A lone arginine, flanked by glutamates on a helix, marks the site on this cystatin domain-containing protein from Chelicerata. The site continues into a loop bearing a cysteine and a proline, and the binder is an antibody Fv.

The target sequence is: MPLCGGLSEEVKDADDTVREICEKVRAEVEAKLEKCFPEFTPVKYRTQLVNGINYFVKVHVGDNQHIHVRAHKAFQGEITFSAVQEGKTLEDPLEHFQ

The starting design is: VH: QVQLQESGPGLVKPSETLSLTCTVSGFSISSADWHWVRQAPGKGLEWLGVIYSSGSTRYNTPFTSRLTISVDTSKNQFSLKLSSVTAADTAVYYCARDDKGVMDHWGQGTLVTVSS VL: EIVLTQSPDFQSVTPKEKVTITCRASQSVDRYLHWYQQKPDQSPKLLIKHATELQSGIPSRFSGSGSGTDFTLTINSLEAEDAATYYCQQIQRMPLTFGQGTKLEIK

Structure prediction before any mutation:
């Protein structure tokens, strides 16, 4: 079996884990999207067990606007930015993306 | 009360490095983002860069090769180094706290003159 | 880079009058536009955040309006202490930019 697990069925409310992850990657998300995000608040997330953990995080960025951020946390604790999707709503489901 | 105070030499020779420190009191430096802004005499405000609470930095385009912003959490301070200065770098330098995209607290400013 | 153009550059005003200062952005900044006041030999002071929100401790004679590209700062009954230079700032995109400033003097 590959080390990649399926995306978790549970959708979790944001906690200190994803708050730290989002803080760590915010500058890279801003650079990727060529935007500043004065509001950058995680709301919900799902995980995927890989070699470490992939976090798929719904992030509120102001008004009724959301983005989905993917980041990886290695078992040793290193956090890296992976990908982002713009144009999400609160109701859009967290799904796997590259 | 959150207070910011810039410090450093007021006179710097051309081609040398301008070095300033902002001392933050009443607030943990690791809990916000921090900016440097300058104002040449009689001119408007110019954003130089930011250091995020994560330690990441972003610099205004003309300064990317000359500007370094760093933080010292043990002293609750962040710093600016601007290399290879010329007379065009003469300005009042301000540090400021970023609260969700808003520069809500500013230092008093310090004048740095670049002169032979 | 988003350029902010203020109008007027300078205005000589009488106390009790209504004063309007405009800020036009070269592209949309949504509501991510702030206003600062700077008195001589002082650091900038935040007046209005997010185009319309009055900062705590700022007198209610100050107000802001607009979104997108066209913004206005209004001083509804000017007081002598309002003599200062006013700057708009956008924070939608890096680099963060300020308008060139509008200087108000008392007649």
């Amino acid at each position: 079996m590959p080390l990649c697990g399926g995306l978790s069925e549970e959708v979790k409310d944001a906690d200190d884990t994803v708050r730290e992850i989002c803080e760590k990657v915010r500058a890279e998300v801003e650079a990727k999207l060529e935007k500043c995000f004065p509001e950058f608040t995680p709301v919900k997330y799902r995980t995927q067990l890989v070699n470490g953990i992939n976090y798929f995080v719904k992030v509120h960025v102001g008004d009724n606007q959301h983005i989905h951020v993917r980041a990886h946390k290695a078992f040793q604790g290193e956090i890296t930015f992976s990908a982002v999707q713009e144009g999400k709503t609160l109701e859009d489901p967290l799904e796997h993306f590259q | 009360q959150v207070q910011l105070q810039e410090s450093g030499p007021g006179l710097v020779k051309p081609s040398e490095t301008l070095s300033l420190t902002c001392t933050v009191s009443g607030f943990s430096i690791s809990s916000a983002d921090w900016h440097w802004v300058r104002q040449a005499p009689g001119k408007g405000l110019e954003w130089l860069g930011v250091i995020y609470s994560s330690g990441s930095t972003r610099y205004n385009t003309p300064f990317t090769s000359r500007l370094t912003i760093s933080v010292d959490t043990s002293k609750n301070q962040f710093s600016l180094k601007l290399s290879s200065v010329t007379a065009a770098d003469t300005a009042v330098y301000y540090c400021a706290r970023d609260d969700k995209g808003v520069m809500d607290h500013w230092g008093q400013g310090t004048l740095v003159t670049v002169s032979s | 880079e988003i350029v902010l153009t203020q109008s007027p550059d300078f205005q000589s005003v009488t106390p009790k009058e209504k004063v309007t200062i405009t800020c036009r952005a070269s592209q949309s900044v949504d509501r991510y536009l702030h206003w600062y006041q700077q008195k001589p030999d002082q650091s900038p002071k935040l007046l209005i955040k997010h185009a319309t929100e009055l900062q705590s401790g700022i007198p209610s004679r100050f107000s802001g309006s607009g979104s997108g590209t066209d913004f206005t700062l209004t001083i509804n009954s000017l007081e002598a202490e309002d003599a200062a230079t006013y700057y708009c700032q956008q924070i939608q995109r890096m680099p963060l930019t300020f308008g060139q400033g509008t200087k108000l003097e008392i007649k």

All structures and outcomes here are computed, and none has been checked by experiment. Numbering is sequential along each chain, with binder residues marked VH or VL and unmarked residues belonging to the target.

In the starting design, VH faces the helix. VH D33 forms a salt bridge with R26, VH Y52 lies across R26, A27 and E30, and VH S53 hydrogen-bonds to E23. VL covers the loop from E34 to P38, while VL R31 pairs with D63. Each mutant is compared with its parent, the best design so far, and replaces it only when predicted to be better.

Mutating R to L at position 93 of VL is predicted to impair binding severely. In the parent, this CDR-L3 arginine donates a hydrogen bond to the backbone of E34. A leucine side chain cannot do so, and the mutant has no reliable placement on the target. This loop probably prefers a polar, positively charged neighbour.

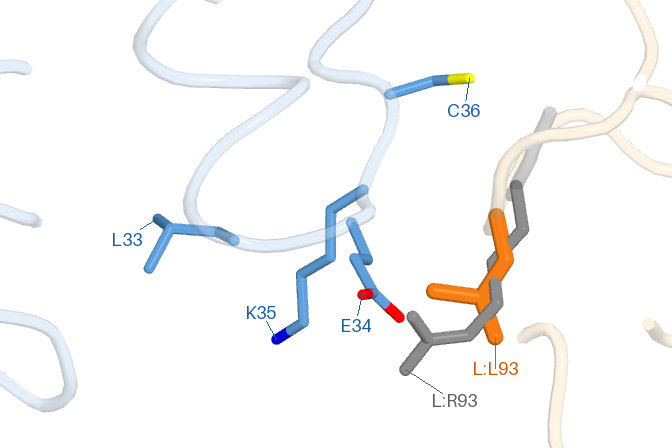
R to L at VL position 93, with the old side chain in gray, the new in orange and target L33, E34, K35 and C36 in blue. Here and below, any dashes link polar atoms that lie close in one sampled model; the discussion ignores those that don't recur across predictions.

With S to G at position 56 of VH, the Fv is a far poorer predicted binder. The CDR-H2 serine only grazes A27, yet without it the modelled complex becomes uncertain. So small a contact hardly explains the loss, although glycine may loosen the loop that carries VH Y52.

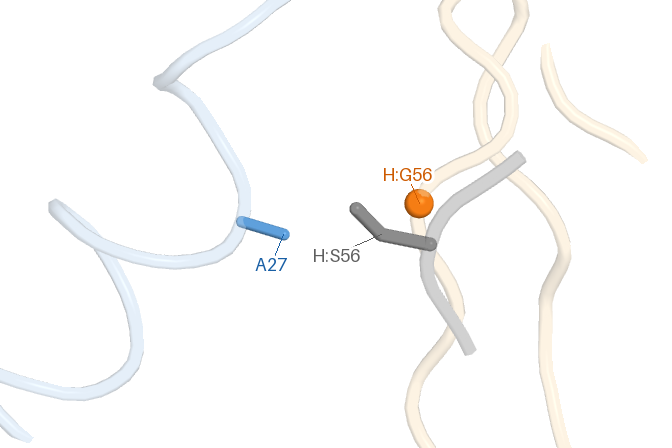
S to G at VH position 56, beside target A27.

K to S at position 100 of VH is predicted to be highly damaging. The CDR-H3 lysine sits at the fringe of P38 and E39, and the serine mutant cannot be positioned with confidence. A longer-range attraction between lysine and E39 may matter more than their slight contact suggests.

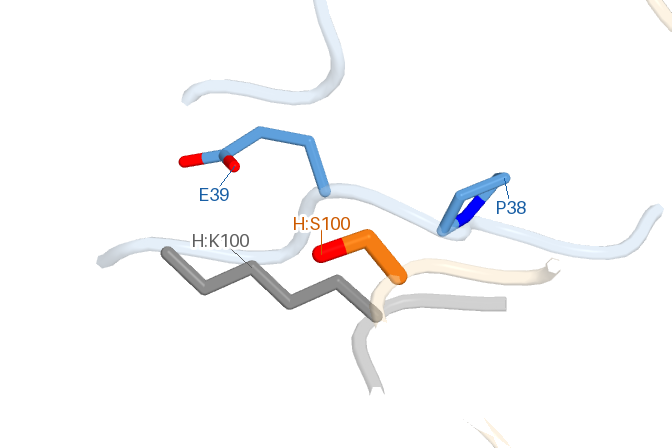
K to S at VH position 100, with target P38 and E39.

Changing Y to R at position 32 of VL makes the Fv much less likely to bind, by the model. The CDR-L1 tyrosine rests against P38, a common pairing of aromatic and proline rings. No dependable arrangement emerges with arginine, whose flexible, charged side chain is presumably a poor substitute.

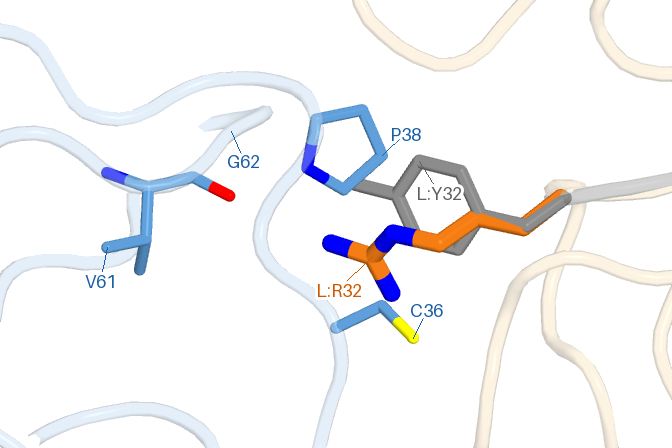
Y to R at VL position 32, overlaid on the parent's pose, with target C36, P38, V61 and G62.

R to K at position 93 of VL is predicted to strengthen binding. The hydrogen bond to the E34 backbone gives way to packing against that glutamate, and elsewhere VH S54 comes to rest on K24. Lysine keeps the positive charge that leucine lacks, and its slimmer tip may fit beside E34 better than arginine's. This mutant becomes the parent.

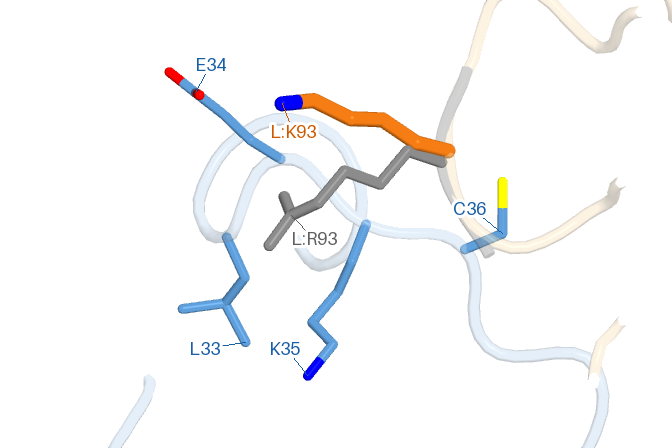
R to K at VL position 93, with target L33, E34, K35 and C36.

The mutant with S to R at position 53 of VH is a better predicted binder. Serine's hydrogen bond to E23 is replaced by a longer side chain lying against that residue. The added surface and complementary charge seem to outweigh the cost of approaching the positive R26. The mutation is carried forward alongside VL K93.

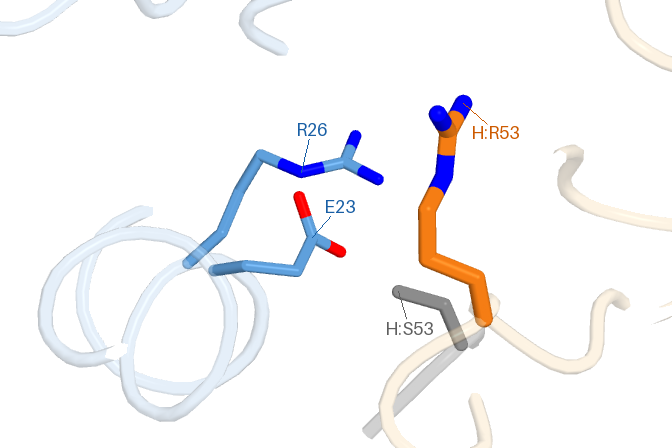
S to R at VH position 53, near target E23 and R26.

Q to D at position 92 of VL is predicted to weaken binding greatly. The main-chain hydrogen bond with C36 survives, the aspartate gains a salt bridge with K35, and VH S54 bonds to the E23 backbone. However, VH Y52 no longer packs against E30, suggesting that the new pairing comes at the expense of the fit on the helix.

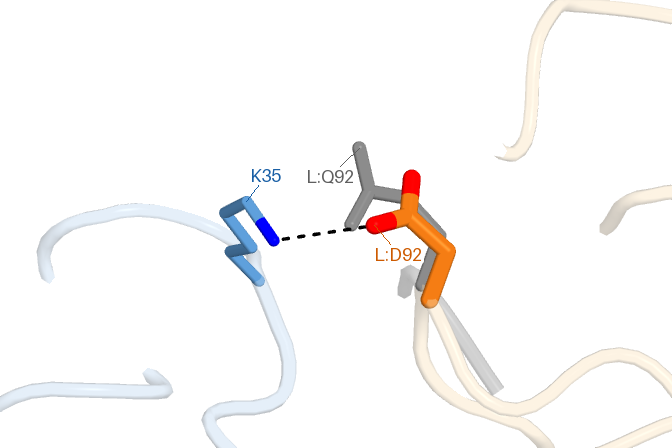
Q to D at VL position 92, beside target K35.

Mutating Y to M at position 52 of VH gives a far poorer predicted binder. The tyrosine spans R26, A27 and E30 and hydrogen-bonds to E30, whereas the mutant finds no convincing orientation. Methionine is hydrophobic but offers neither the flat ring nor the hydroxyl that appear to suit this face of the helix.

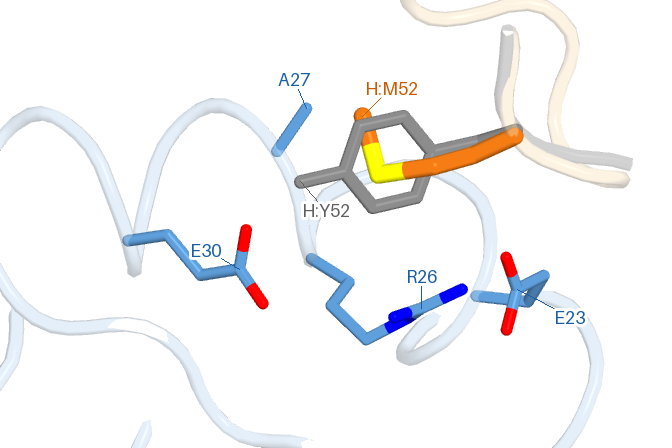
Y to M at VH position 52, overlaid on the parent's pose, with target E23, R26, A27 and E30.

Y to F at position 32 of VL is predicted to be severely damaging. Phenylalanine retains the ring that meets P38, yet the binding mode becomes uncertain. The parent's packing does not explain this. Together with the arginine mutant, the result implies a need for the whole tyrosine, hydroxyl included.

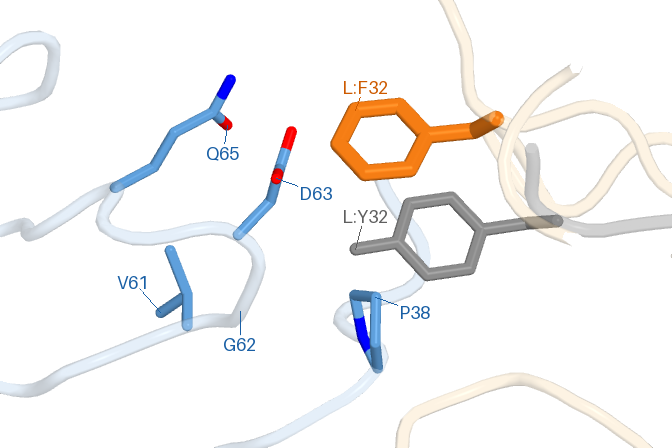
Y to F at VL position 32, with target P38, V61, G62, D63 and Q65.

Changing I to Q at position 91 of VL is predicted to improve binding. Isoleucine presses on P38, while glutamine only brushes C36, so direct contacts do not account for the gain. A polar side chain may simply sit more comfortably beside the target loop's backbone. VL Q91 joins VL K93 and VH R53 in the parent.

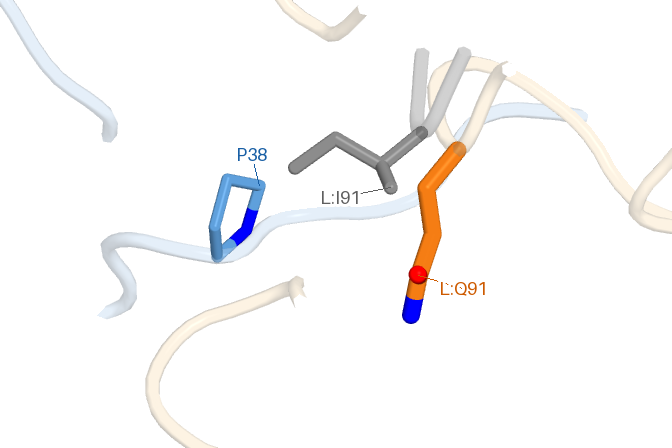
I to Q at VL position 91, near target P38.

With R to Y at position 53 of VH, the Fv is less likely to bind, by the model. In the current parent, the arginine both lies against E23 and forms a salt bridge with it. Tyrosine preserves only the packing, which suggests that charge contributes here beyond bulk. Arginine stays.

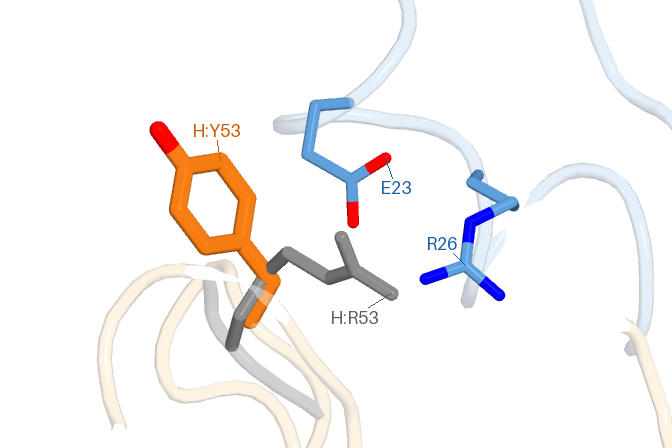
R to Y at VH position 53, with target E23 and R26.

Y to N at position 52 of VH is predicted to impair binding sharply. No trustworthy interface remains in the model. Asparagine can form hydrogen bonds, but it is probably too short to cover R26 and A27 while reaching E30 as tyrosine does.

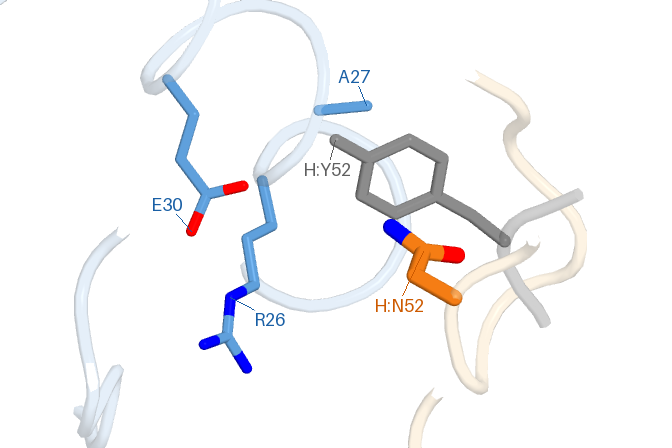
Y to N at VH position 52, with target R26, A27 and E30.

The mutant carrying L to T at position 96 of VL is a much poorer predicted binder. Leucine's glancing contact with C36 disappears. Farther away, VH Y52 loses its packing on R26 and VH R53 its salt bridge, although VH S54 gains contact with E23 and VH K100 with E39. Leucine may help to set the orientation of the two domains.

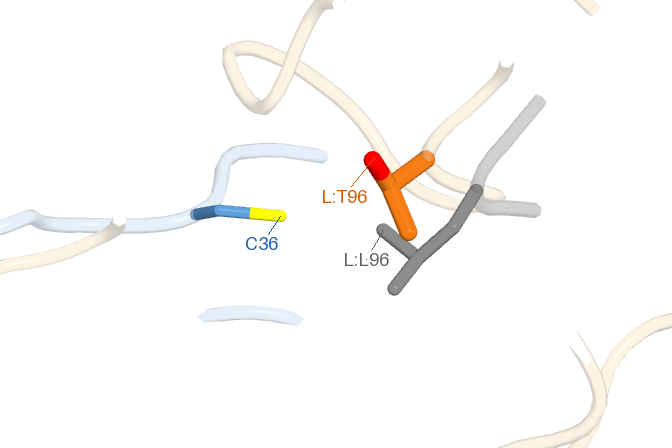
L to T at VL position 96, near target C36.

R to Y at position 58 of VH is predicted to weaken binding. Arginine skims A27, E30 and A31, whereas tyrosine settles on A31. Hydrogen bonds also appear from VL Y32 to D63 and between the backbones of VL M94 and E34, and VL Q91 closes on C36. These gains apparently fail to repay the loss of the VH R53 salt bridge and of VL K93 packing against E34.

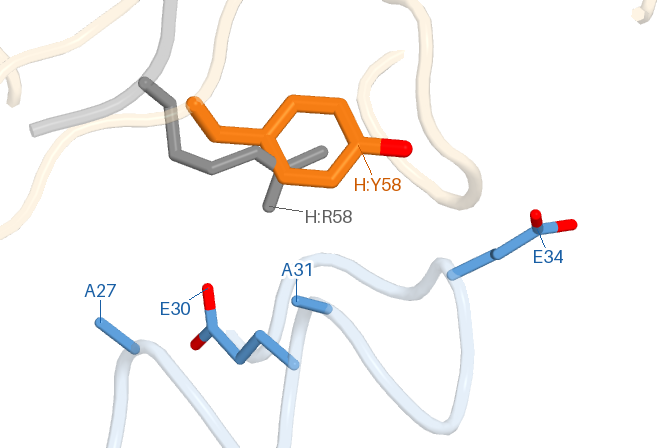
R to Y at VH position 58, with target A27, E30, A31 and E34.

Q to D at position 92 of VL, now in the parent containing VL Q91, is predicted to be strongly damaging. Aspartate again pairs with K35 and keeps the backbone bond to C36, and VL Y32 gains a hydrogen bond to D63. Meanwhile VH R53 loses its salt bridge and VL K93 its packing on E34. In both backgrounds, pairing with K35 accompanies a loss on the helix.

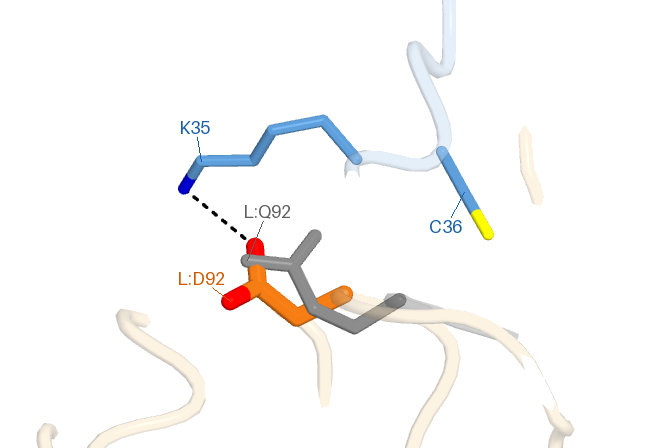
Q to D at VL position 92, with target K35 and C36.

Changing Y to H at position 52 of VH leaves the Fv far less likely to bind, by the model. The smaller ring still meets A27 but gives up the packing on R26 and E30 and the hydrogen bond. As with methionine and asparagine, reproducing part of tyrosine's chemistry seems insufficient. VL D30 also comes near the like-charged D63.

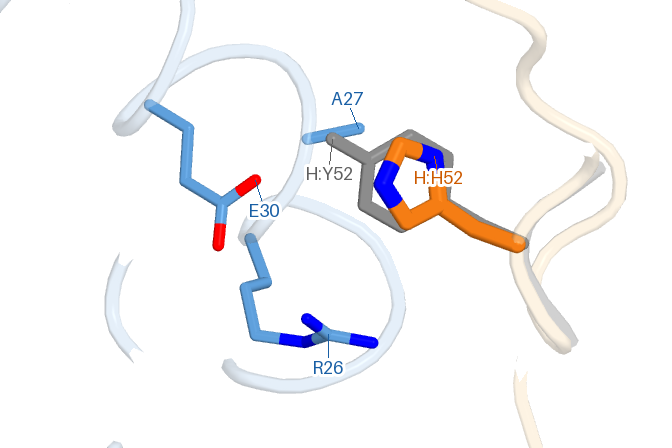
Y to H at VH position 52, with target R26, A27 and E30.

S to G at position 54 of VH yields a poorer predicted binder. Serine lightly touches E23 and K24, and glycine only E23. VH R58 gains packing on A27 and E30 and a salt bridge with E30, but VH R53 loses its bridge to E23. A more flexible CDR-H2 may hold VH R53 less well.

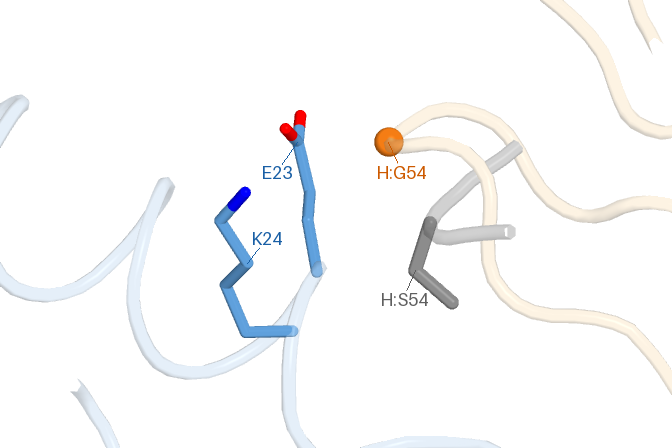
S to G at VH position 54, with target E23 and K24.

The best design overall combines S to R at position 53 of VH with I to Q at position 91 and R to K at position 93 of VL. It is a far better predicted binder than the starting design, and its interface is modelled with confidence.

Its sequence is: VH: QVQLQESGPGLVKPSETLSLTCTVSGFSISSADWHWVRQAPGKGLEWLGVIYRSGSTRYNTPFTSRLTISVDTSKNQFSLKLSSVTAADTAVYYCARDDKGVMDHWGQGTLVTVSS VL: EIVLTQSPDFQSVTPKEKVTITCRASQSVDRYLHWYQQKPDQSPKLLIKHATELQSGIPSRFSGSGSGTDFTLTINSLEAEDAATYYCQQQQKMPLTFGQGTKLEIK

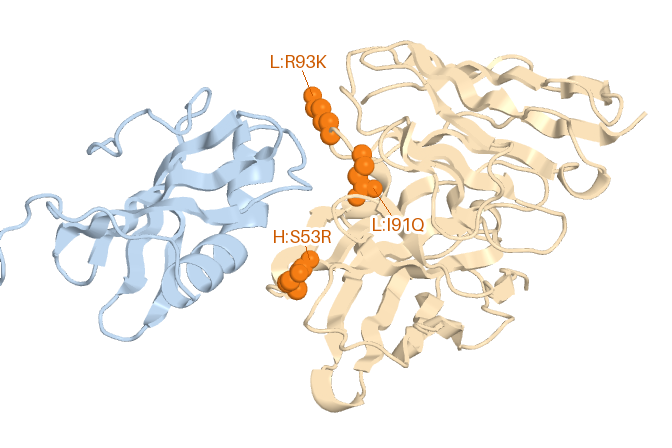
The final complex, with the target in pale blue, the binder in pale orange and side chains that differ from the start as orange spheres.

On the target helix, the predictions favor tyrosine at VH position 52, covering R26, A27 and E30 and hydrogen-bonding to E30. They favor complementary charges around it, with VH D33 meeting R26 and VH R53 meeting E23, even though each also lies near a like charge. On the target loops, the preferred arrangement has VL Y32 against P38, VL K93 packed and salt-bridged to E34, and glutamine at VL positions 91 and 92, the latter bonding to C36 through its backbone. VL M94 on C36 and VL R31 paired with D63 complete the interface, although neither is varied here.

The predictions disfavor replacing either tyrosine, even with another aromatic residue, or placing glycine at VH positions 54 or 56. They also argue against leucine at VL position 93 and against shortening the peripheral VH K100 or VL L96. New contacts, such as those of aspartate at VL position 92 or tyrosine at VH position 58, are not expected to help when they come at the cost of the existing fit on the helix.